# Replacements along a minibinder's interface with a DUF4194 protein

The target was a bacterial protein containing a DUF4194 domain. Its binding site was broad and mostly helical, with hydrophobic patches, an exposed strand and scattered charges.

Target sequence: MNSHWQDLASNSNGYYEEDDFAAATYRLVTDQVIYHSDLKGRKIYSIIDQYERHIAKALAPLGVTIGVDRQLLYAYALPQHPSLTTATIPQTMFALVLRGLYEDGMRAGQVSDDSGEIICDFIELQEKYRLMTNRELPPKGELETLIRTARRWGIVRRLEAGDTHLSGLNIESDDGGIAIRPAIRVILGEAALQQLALWGAKDRDVELPPAEDSDAQQPSPDDIP

Starting binder, 63 residues: MAKSTDELIEEALEALRAEQERLEAALESAKIRRVAGPGSFGDEDNDDNKKFLKRLKKELGLD

Here is the predicted structure of the unmutated complex.
């Protein structure tokens, strides 16, 4: 048991127990993003917002950086270096398409003032995916898996009945669309985008199909173009 | 000079499109090729994350 949490609980005027701090910190890292607007996230967000400095201090030695957006009411945890987390190529491409859609929405004034979210119907997603990747959007089974991963990363959510009162939205459940959430600007922020852009330049020059027990050899100066 | 967000997104996508084409030409699956940058410590399909989460639980006193 962390004595740091004992001190915080004692100073919380009875609002929080030691386990509340430990659980909130664990959930922040495993969920990556905690939104106050999500029912399961409200208490956790409040703890992180109020005790941000203490939680950041507990996580820093583990290579985790945190932050709180107090305008849009979400907290997030990031690897200290973008290279500490990975995803598959399809997952990464899908997330980049969502990031591009978010930029489009920002330019078009479509970001909700309250939630910071952008509503994206599946027709728009399909068109943007095709434009950006030169490929068709994956079929429903694979697409559902990609969306589930993005939900777990905290960058999308499924539309709910309340969202369908918005102009232009399809009221069908899975066929209606998704909401792209504001943490996508932090999860796929400048540092992450720069890492991905640089990955391609270096890996294309030296990458060979990996065997299980071999690493890509560093090229000699004669092998670098 | 700092590149725009759109330029960074396009450069990242260009790199990923090229790698996906290379893997397909080699009859390999892009679904197993992992790329640094995105992802979450909570992703269960990554064994390094499992080790990290065990350490995290211990450090937080949840273990």
């Amino acid at each position: 048991m962390n004595s740091h949490w004992q001190d915080l609980a004692s100073n919380s005027n009875g609002y929080y127990e030691e386990d509340d701090f430990a659980a909130a910190t664990y959930r922040l890292v495993t969920d990556q993003v905690i939104y106050h607007s999500d029912l399961k996230g409200r208490k956790i967000y409040s703890i992180i917002d109020q005790y941000e400095r203490h939680i950041a201090k507990a996580l820093a030695p583990l290579g985790v950086t945190i932050g709180v957006d107090r305008q849009l009411l979400y907290a997030y945890a990031l690897p200290q270096h973008p290279s500490l987390t990975t995803a598959t190529i399809p997952q990464t491409m899908f997330a980049l398409v969502l990031r591009g859609l978010y930029e489009d929405g920002m330019r078009a004034g479509q970001v909700s003032d309250d939630s910071g979210e952008i509503i994206c119907d599946f027709i728009e997603l399909q068109e943007k995916y095709r434009l950006m990747t030169n490929r068709e959007l994956p079929p429903k089974g694979e697409l559902e898996t990609l969306i589930r991963t993005a939900r777990r990363w905290g960058i999308v959510r499924r539309l709910e009945a309340g969202d369908t009162h918005l102009s232009g939205l399809n009221i069908e459940s899975d066929d209606g669309g998704i909401a792209i959430r504001p943490a996508i600007r932090v999860i796929l922020g400048e540092a992450a985008l720069q890492q991905l852009a640089l990955w391609g330049a270096k890996d294309r020059d030296v990458e060979l199909p990996p065997a299980e027990d071999s690493d890509a050899q560093q090229p000699s100066p004669d092998d670098i173009p | 000079m700092a590149k725009s967000t759109d330029e960074l997104i396009e450069e990242a996508l260009e790199a990923l499109r090229a790698e996906q084409e290379r893997l397909e030409a080699a009859l390999e699956s892009a679904k197993i090729r992992r790329v640094a940058g995105p992802g979450s410590f909570g992703d269960e399909d990554n064994d390094d994350n499992k080790k990290f989460l065990k350490r995290l639980k211990k450090e937080l006193g949840l273990d």

The binder's first helix lay along target Ile89, Met93, Leu96 and Trp199. A short strand and loop followed target Thr85 to Ala87, and the second helix covered target Tyr26, Val29 and Leu62.

All structures and binding effects here were predicted computationally, and none was measured. Each round began from the reference, the best design so far, and replacements were kept only if the variant ranked better.

## The central strand and its flanking helices

Round 1 combined p.Asp6Gln, p.Arg17Glu and p.Ala36Pro, and ranked about level with the reference. Binder Gln6 gave up a salt bridge to target Arg107 but removed a negative charge near target Glu103, while binder Glu17 hydrogen-bonded to the target backbone at Thr133 instead of Met132. Binder Pro36 exchanged target Ser83 for Pro82, Gln195 and Trp199. Gains and losses may have cancelled.

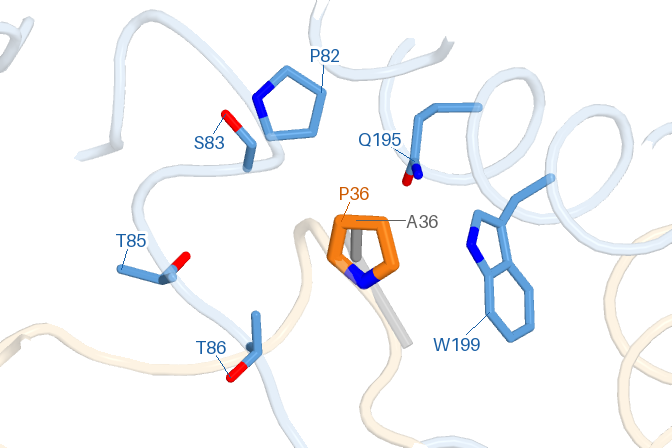
The p.Ala36Pro site, with the old side chain gray, the new one orange, and target residues including Pro82, Gln195 and Trp199 blue. In every panel, a dashed line is a polar contact in that particular model; the text counts only contacts that most of the models share.

In round 2, p.Ala15Glu, p.Ala36Lys and p.Gly39Phe left predicted affinity essentially unchanged. Binder Glu15 traded packing on target Trp199 for a salt bridge to Arg204, and binder Lys36 stayed against target Ser83. Binder Phe39 pressed on target Thr85 to Ala87 and Trp153, which glycine had only grazed, but neighboring binder Pro38 lost contacts, possibly offsetting that gain.

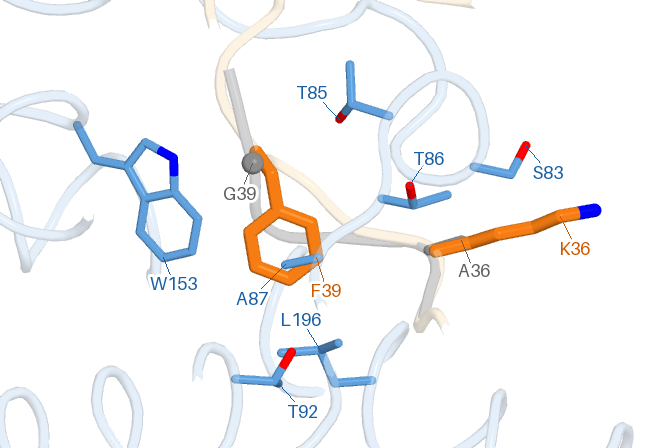
Replacements p.Gly39Phe and p.Ala36Lys beside target Ser83, Thr85, Thr92 and Trp153.

Round 3 introduced p.Leu53Met, p.Glu59Arg and p.Leu60Val in the second helix, and ranked worse. The binder adopted a different pose. Its leucines had covered target Thr30, Thr25 and Tyr26, whereas their successors found no steady partner, and binder Arg59 left target Leu62 for Trp199 and Asp203. The original packing probably helped position this helix.

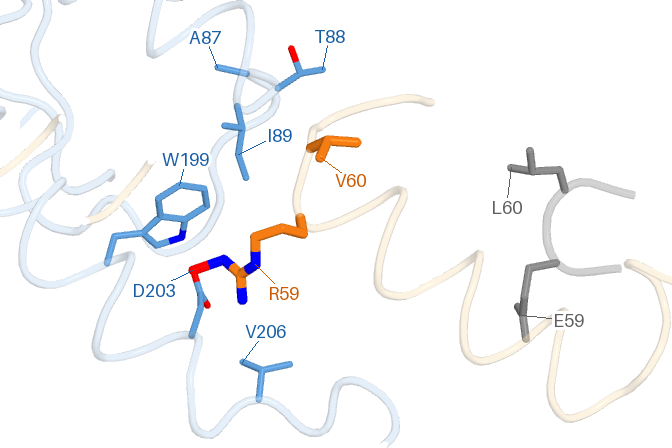
Replacements p.Glu59Arg and p.Leu60Val near target Ile89, Trp199 and Asp203, with the old binder overlaid on the variant's pose.

With p.Leu23Val and p.Phe41Ile, round 4 ranked about the same. Binder Leu23 had only brushed target Ile89, leaving little to lose. In the loop, binder Ile41 kept phenylalanine's contacts with target Val29, Pro79 and Leu84, though not Val64 or Thr85. A bulky aliphatic side chain apparently filled enough of this hydrophobic pocket.

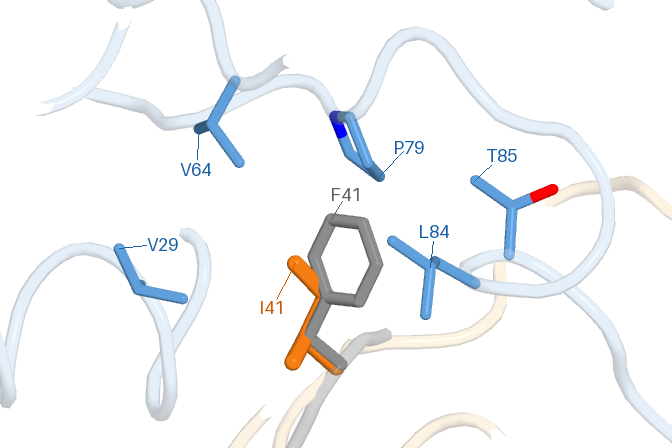
The p.Phe41Ile site among target Val29, Val64, Pro79, Leu84 and Thr85.

## The first helix and the connecting loops

Round 5 made p.Leu16Arg, p.Glu24Met and p.Asp43Asn, and predicted affinity decreased sharply. Binder Leu16 had nestled among target Ile89, Thr92, Met93 and Trp199, and arginine lost Ile89 and Met93. Salt bridges from binder Glu24 to target Arg135 and binder Asp43 to target Arg152 also vanished. Charge in a greasy patch was a plausible cost, but could not be separated from the lost ion pairs.

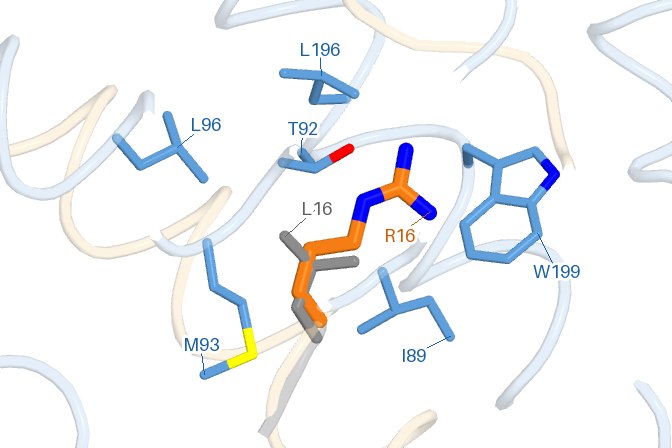
The p.Leu16Arg site facing target Ile89, Thr92, Met93 and Trp199.

Round 6, with p.Ala12Ile, p.Gln20Phe and p.Val35Asn, brought no clear change in rank. Binder Ile12 added target Leu193 and Ala197, while binder Phe20 swapped a hydrogen bond to target Arg135 for packing on Pro90 and Met93. However, binder Asn35 lost valine's backbone pairing with target Ala87, and the pose shifted. Fuller helix packing may have compensated for a loosened strand.

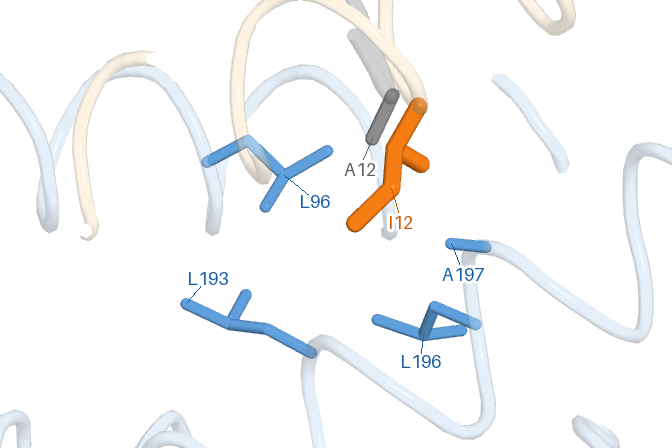
Replacement p.Ala12Ile against target Leu96, Leu193, Leu196 and Ala197.

Pairing p.Ala36Pro with p.Gly39Phe in round 7 left predicted affinity roughly where it was. The proline again reached target Pro82 and Trp199, and the phenylalanine target Thr92 and Trp153. As in round 2, binder Pro38 lost its hold on target Thr86 and Ala87, suggesting that the new aromatic ring competed for an already occupied surface.

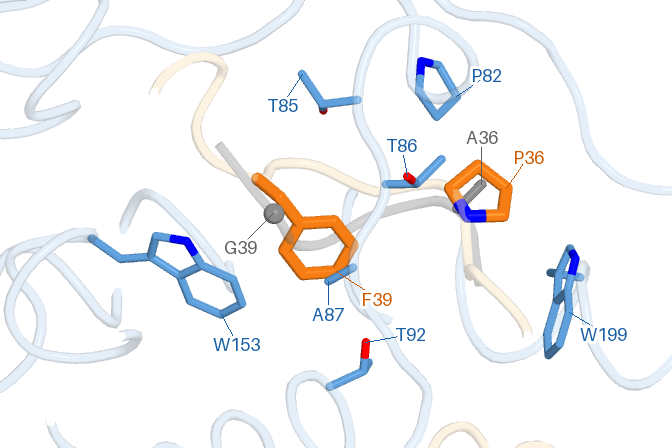
Replacements p.Gly39Phe and p.Ala36Pro with target Pro82, Thr92, Trp153 and Trp199.

Round 8 carried p.Leu8Lys, p.Glu28Asp and p.Phe41Val, and ranked far worse. No reliable pose emerged, so only the old contacts offered clues. Binder Leu8 had rested on target Leu193 and Gln194, binder Phe41 had filled its pocket, and binder Glu28 had no steady partner. Charging the first site or underfilling the second could have been responsible.

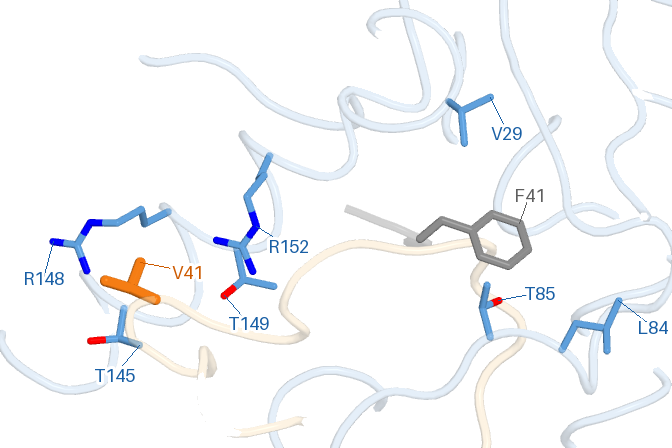
Replacement p.Phe41Val overlaid on the reference pose, with target Val29, Leu84 and Thr85.

## The charged rim and the central loop

In round 9, p.Asp6Gln and p.Lys31Asp increased predicted affinity, and the variant became the reference. Both gave up salt bridges, to target Arg107 and Glu142 respectively, and the new side chains hardly met the target. Binder Val35 gained packing on target Ile89. Relief of repulsion from target Glu103 may have helped, but round 1 had included p.Asp6Gln without a net benefit, so the contacts did not fully explain the gain.

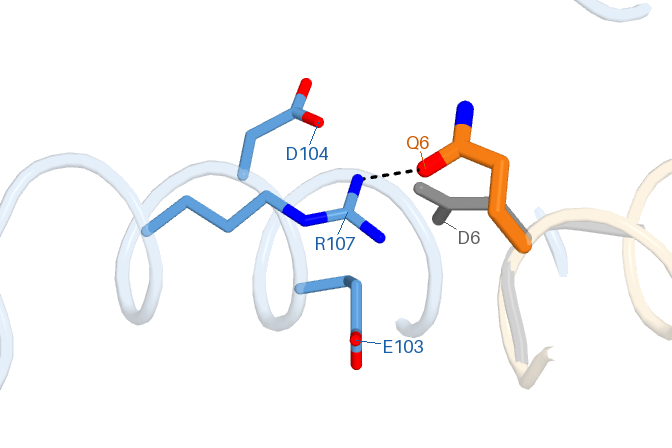
The p.Asp6Gln site beside target Glu103, Asp104 and Arg107.

Round 10 tested p.Pro38Ala, p.Arg55Met and p.Leu60Arg, and ranked much worse than the new reference. The variant could not be placed with confidence. Binder Pro38 had hydrogen-bonded through its backbone to target Thr85 and Thr86 while lying against Trp153, and binder Leu60 had covered target Thr25 and Tyr26. Either seemed a likelier loss than binder Arg55, which only skimmed target Leu62.

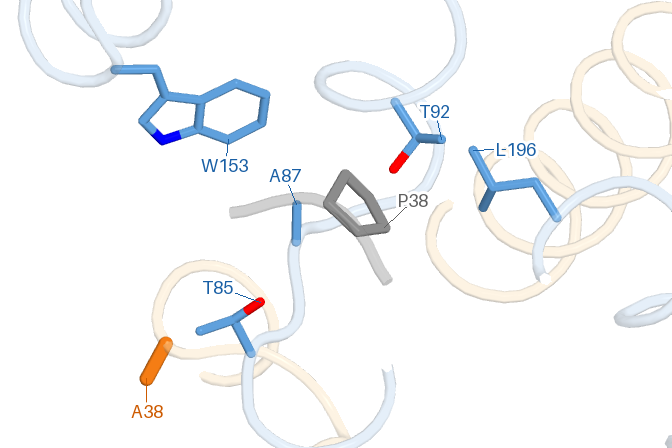
Replacement p.Pro38Ala overlaid on the reference pose, near target Ala87, Thr92 and Trp153.

After p.Leu23Tyr, p.Pro38Asn and p.Leu60Ser in round 11, predicted affinity decreased steeply. Again the pose was uncertain. Binder Leu23 had been peripheral, so suspicion fell on the polar substitutes for binder Pro38 and Leu60, which probably could not reproduce their nonpolar packing. Because those positions again changed together, their shares remained unknown.

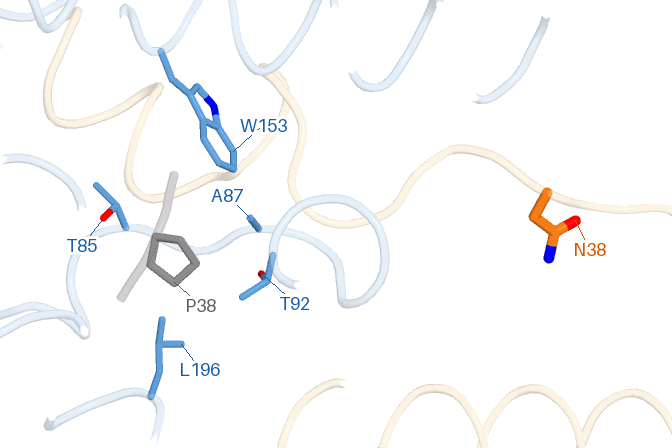
Replacement p.Pro38Asn overlaid on the reference pose, with target Thr85, Trp153 and Leu196.

## The helix faces and the loop pocket

Round 12 brought p.Arg17Glu, p.Gln20Leu and p.Ala30Pro, and ranked better, so all were carried forward. Binder residue 17 left target Met132 and Thr133 to form a salt bridge with Arg135. Binder Leu20 surrendered glutamine's hydrogen bond to that arginine but added packing on target Met93, while binder Pro30 stayed on target Pro90. Binder Glu17 had not made this bridge in round 1, so its role may have depended on the accompanying changes.

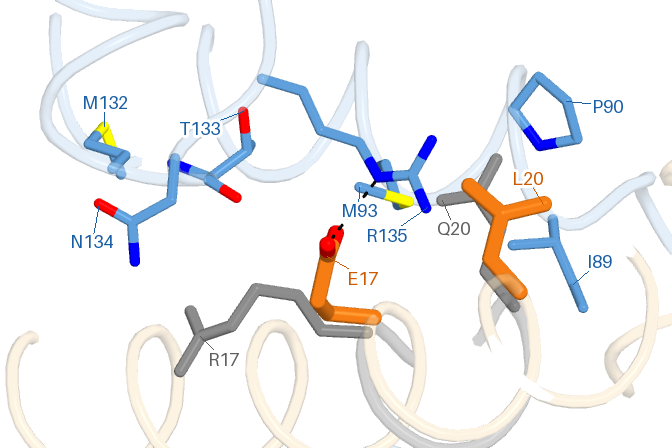
Replacements p.Gln20Leu and p.Arg17Glu facing target Ile89, Met93 and Arg135.

The replacements p.Thr5Asp, p.Glu14Ala and p.Lys57Arg made little difference to rank in round 13. Binder Asp5 gained a salt bridge to target Arg99 but sat near the like-charged Glu103, perhaps an even trade. Binder Arg57 added a hydrogen bond to target Tyr26, which lysine had already contacted, and binder Ala14 had no steady partner.

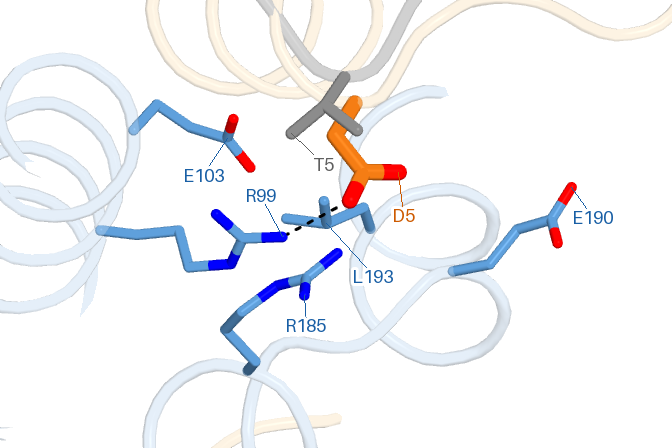
The p.Thr5Asp site with target Arg99, Glu103 and Leu193.

Round 14 combined p.Glu14Gln, p.Glu19Ser and p.Leu60Arg, giving a large decrease in predicted affinity. No dependable pose remained. Binder Glu14 had been marginal, but binder Glu19 had lain across target Ile89 and Trp199, a reach serine probably lacked. Arginine also seemed ill suited to binder Leu60's niche among target Met1, Thr25 and Tyr26.

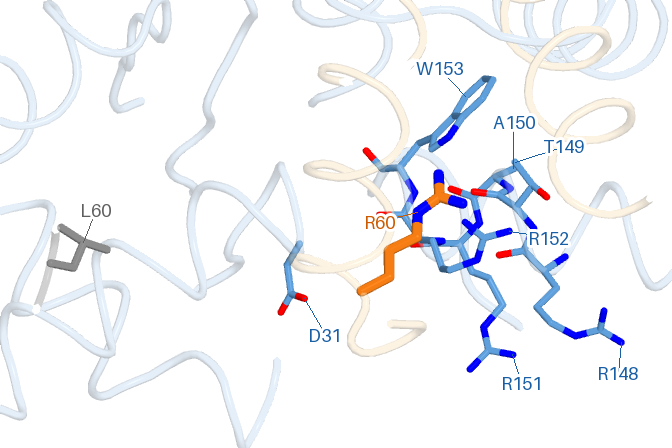
Replacement p.Leu60Arg overlaid on the reference pose, with target Asp31, Arg148, Arg152 and Trp153.

With p.Phe41Ala and p.Arg55Trp, round 15 ranked far worse. The binder's placement was unresolved. Alanine would have left most of the pocket around target Val29, Val64 and Leu84 empty, consistent with round 8, although exchanging arginine for bulky tryptophan against target Leu62 could also have contributed.

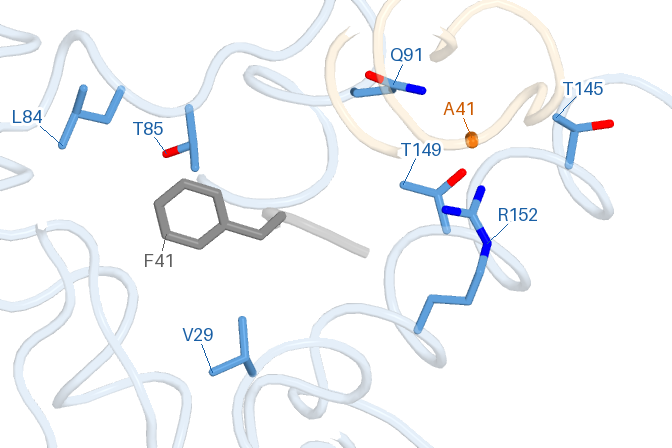
Replacement p.Phe41Ala overlaid on the reference pose, near target Val29, Leu84 and Thr85.

In round 16, p.Glu14Gln, p.Phe41Asn and p.Leu60Ile greatly decreased predicted affinity. The pose shifted, binder Gln14 and Asn41 made no lasting contact, and binder Ile60 left the target's Tyr26 patch to graze Ile89 and Pro90. A polar amide probably suited the hydrophobic pocket poorly, and isoleucine's branching may have fitted the helix site less well than leucine's.

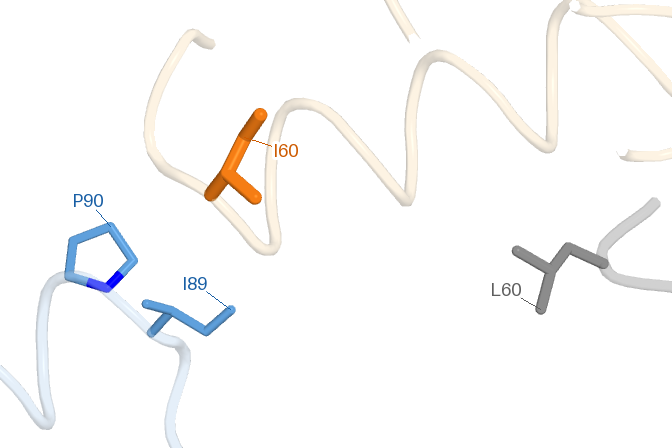
Replacement p.Leu60Ile near target Ile89 and Pro90, with the old binder overlaid on the variant's pose.

## The interface as a whole

The best design came from round 12 and carried p.Asp6Gln, p.Arg17Glu, p.Gln20Leu, p.Ala30Pro and p.Lys31Asp. It ranked far better than the start, with a confidently predicted interface.

Final sequence: MAKSTQELIEEALEALEAELERLEAALESPDIRRVAGPGSFGDEDNDDNKKFLKRLKKELGLD

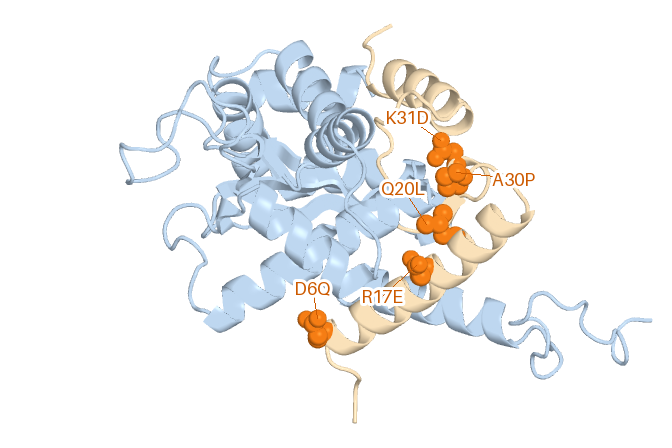
The final complex, with the target pale blue, the binder pale orange and side chains that differ from the start as orange spheres.

The predictions favored hydrophobic anchors across the whole binder, although no round isolated a single replacement. Binder position 41 appeared to need a large nonpolar side chain, phenylalanine or isoleucine, for the pocket around target Val29 and Leu84. Leucine was favored at binder position 60, against target Tyr26, and at binder positions 8 and 16, against target Leu193 and Met93 respectively. Between the helices, the best design retained binder Pro38 and backbone pairing with target Thr85 to Ala87.

Around those anchors, the predictions favored acidic binder residues at 17 and 24 facing target Arg135 and at 43 facing target Arg152. They also favored binder Leu20 beside target Met93 and a neutral binder residue 6 near target Glu103, each alongside its companion replacements. They argued against charging the leucine sites, making binder position 41 small or polar, or replacing binder Leu60 even conservatively. Extra bulk at binder positions 36 and 39 brought no predicted benefit.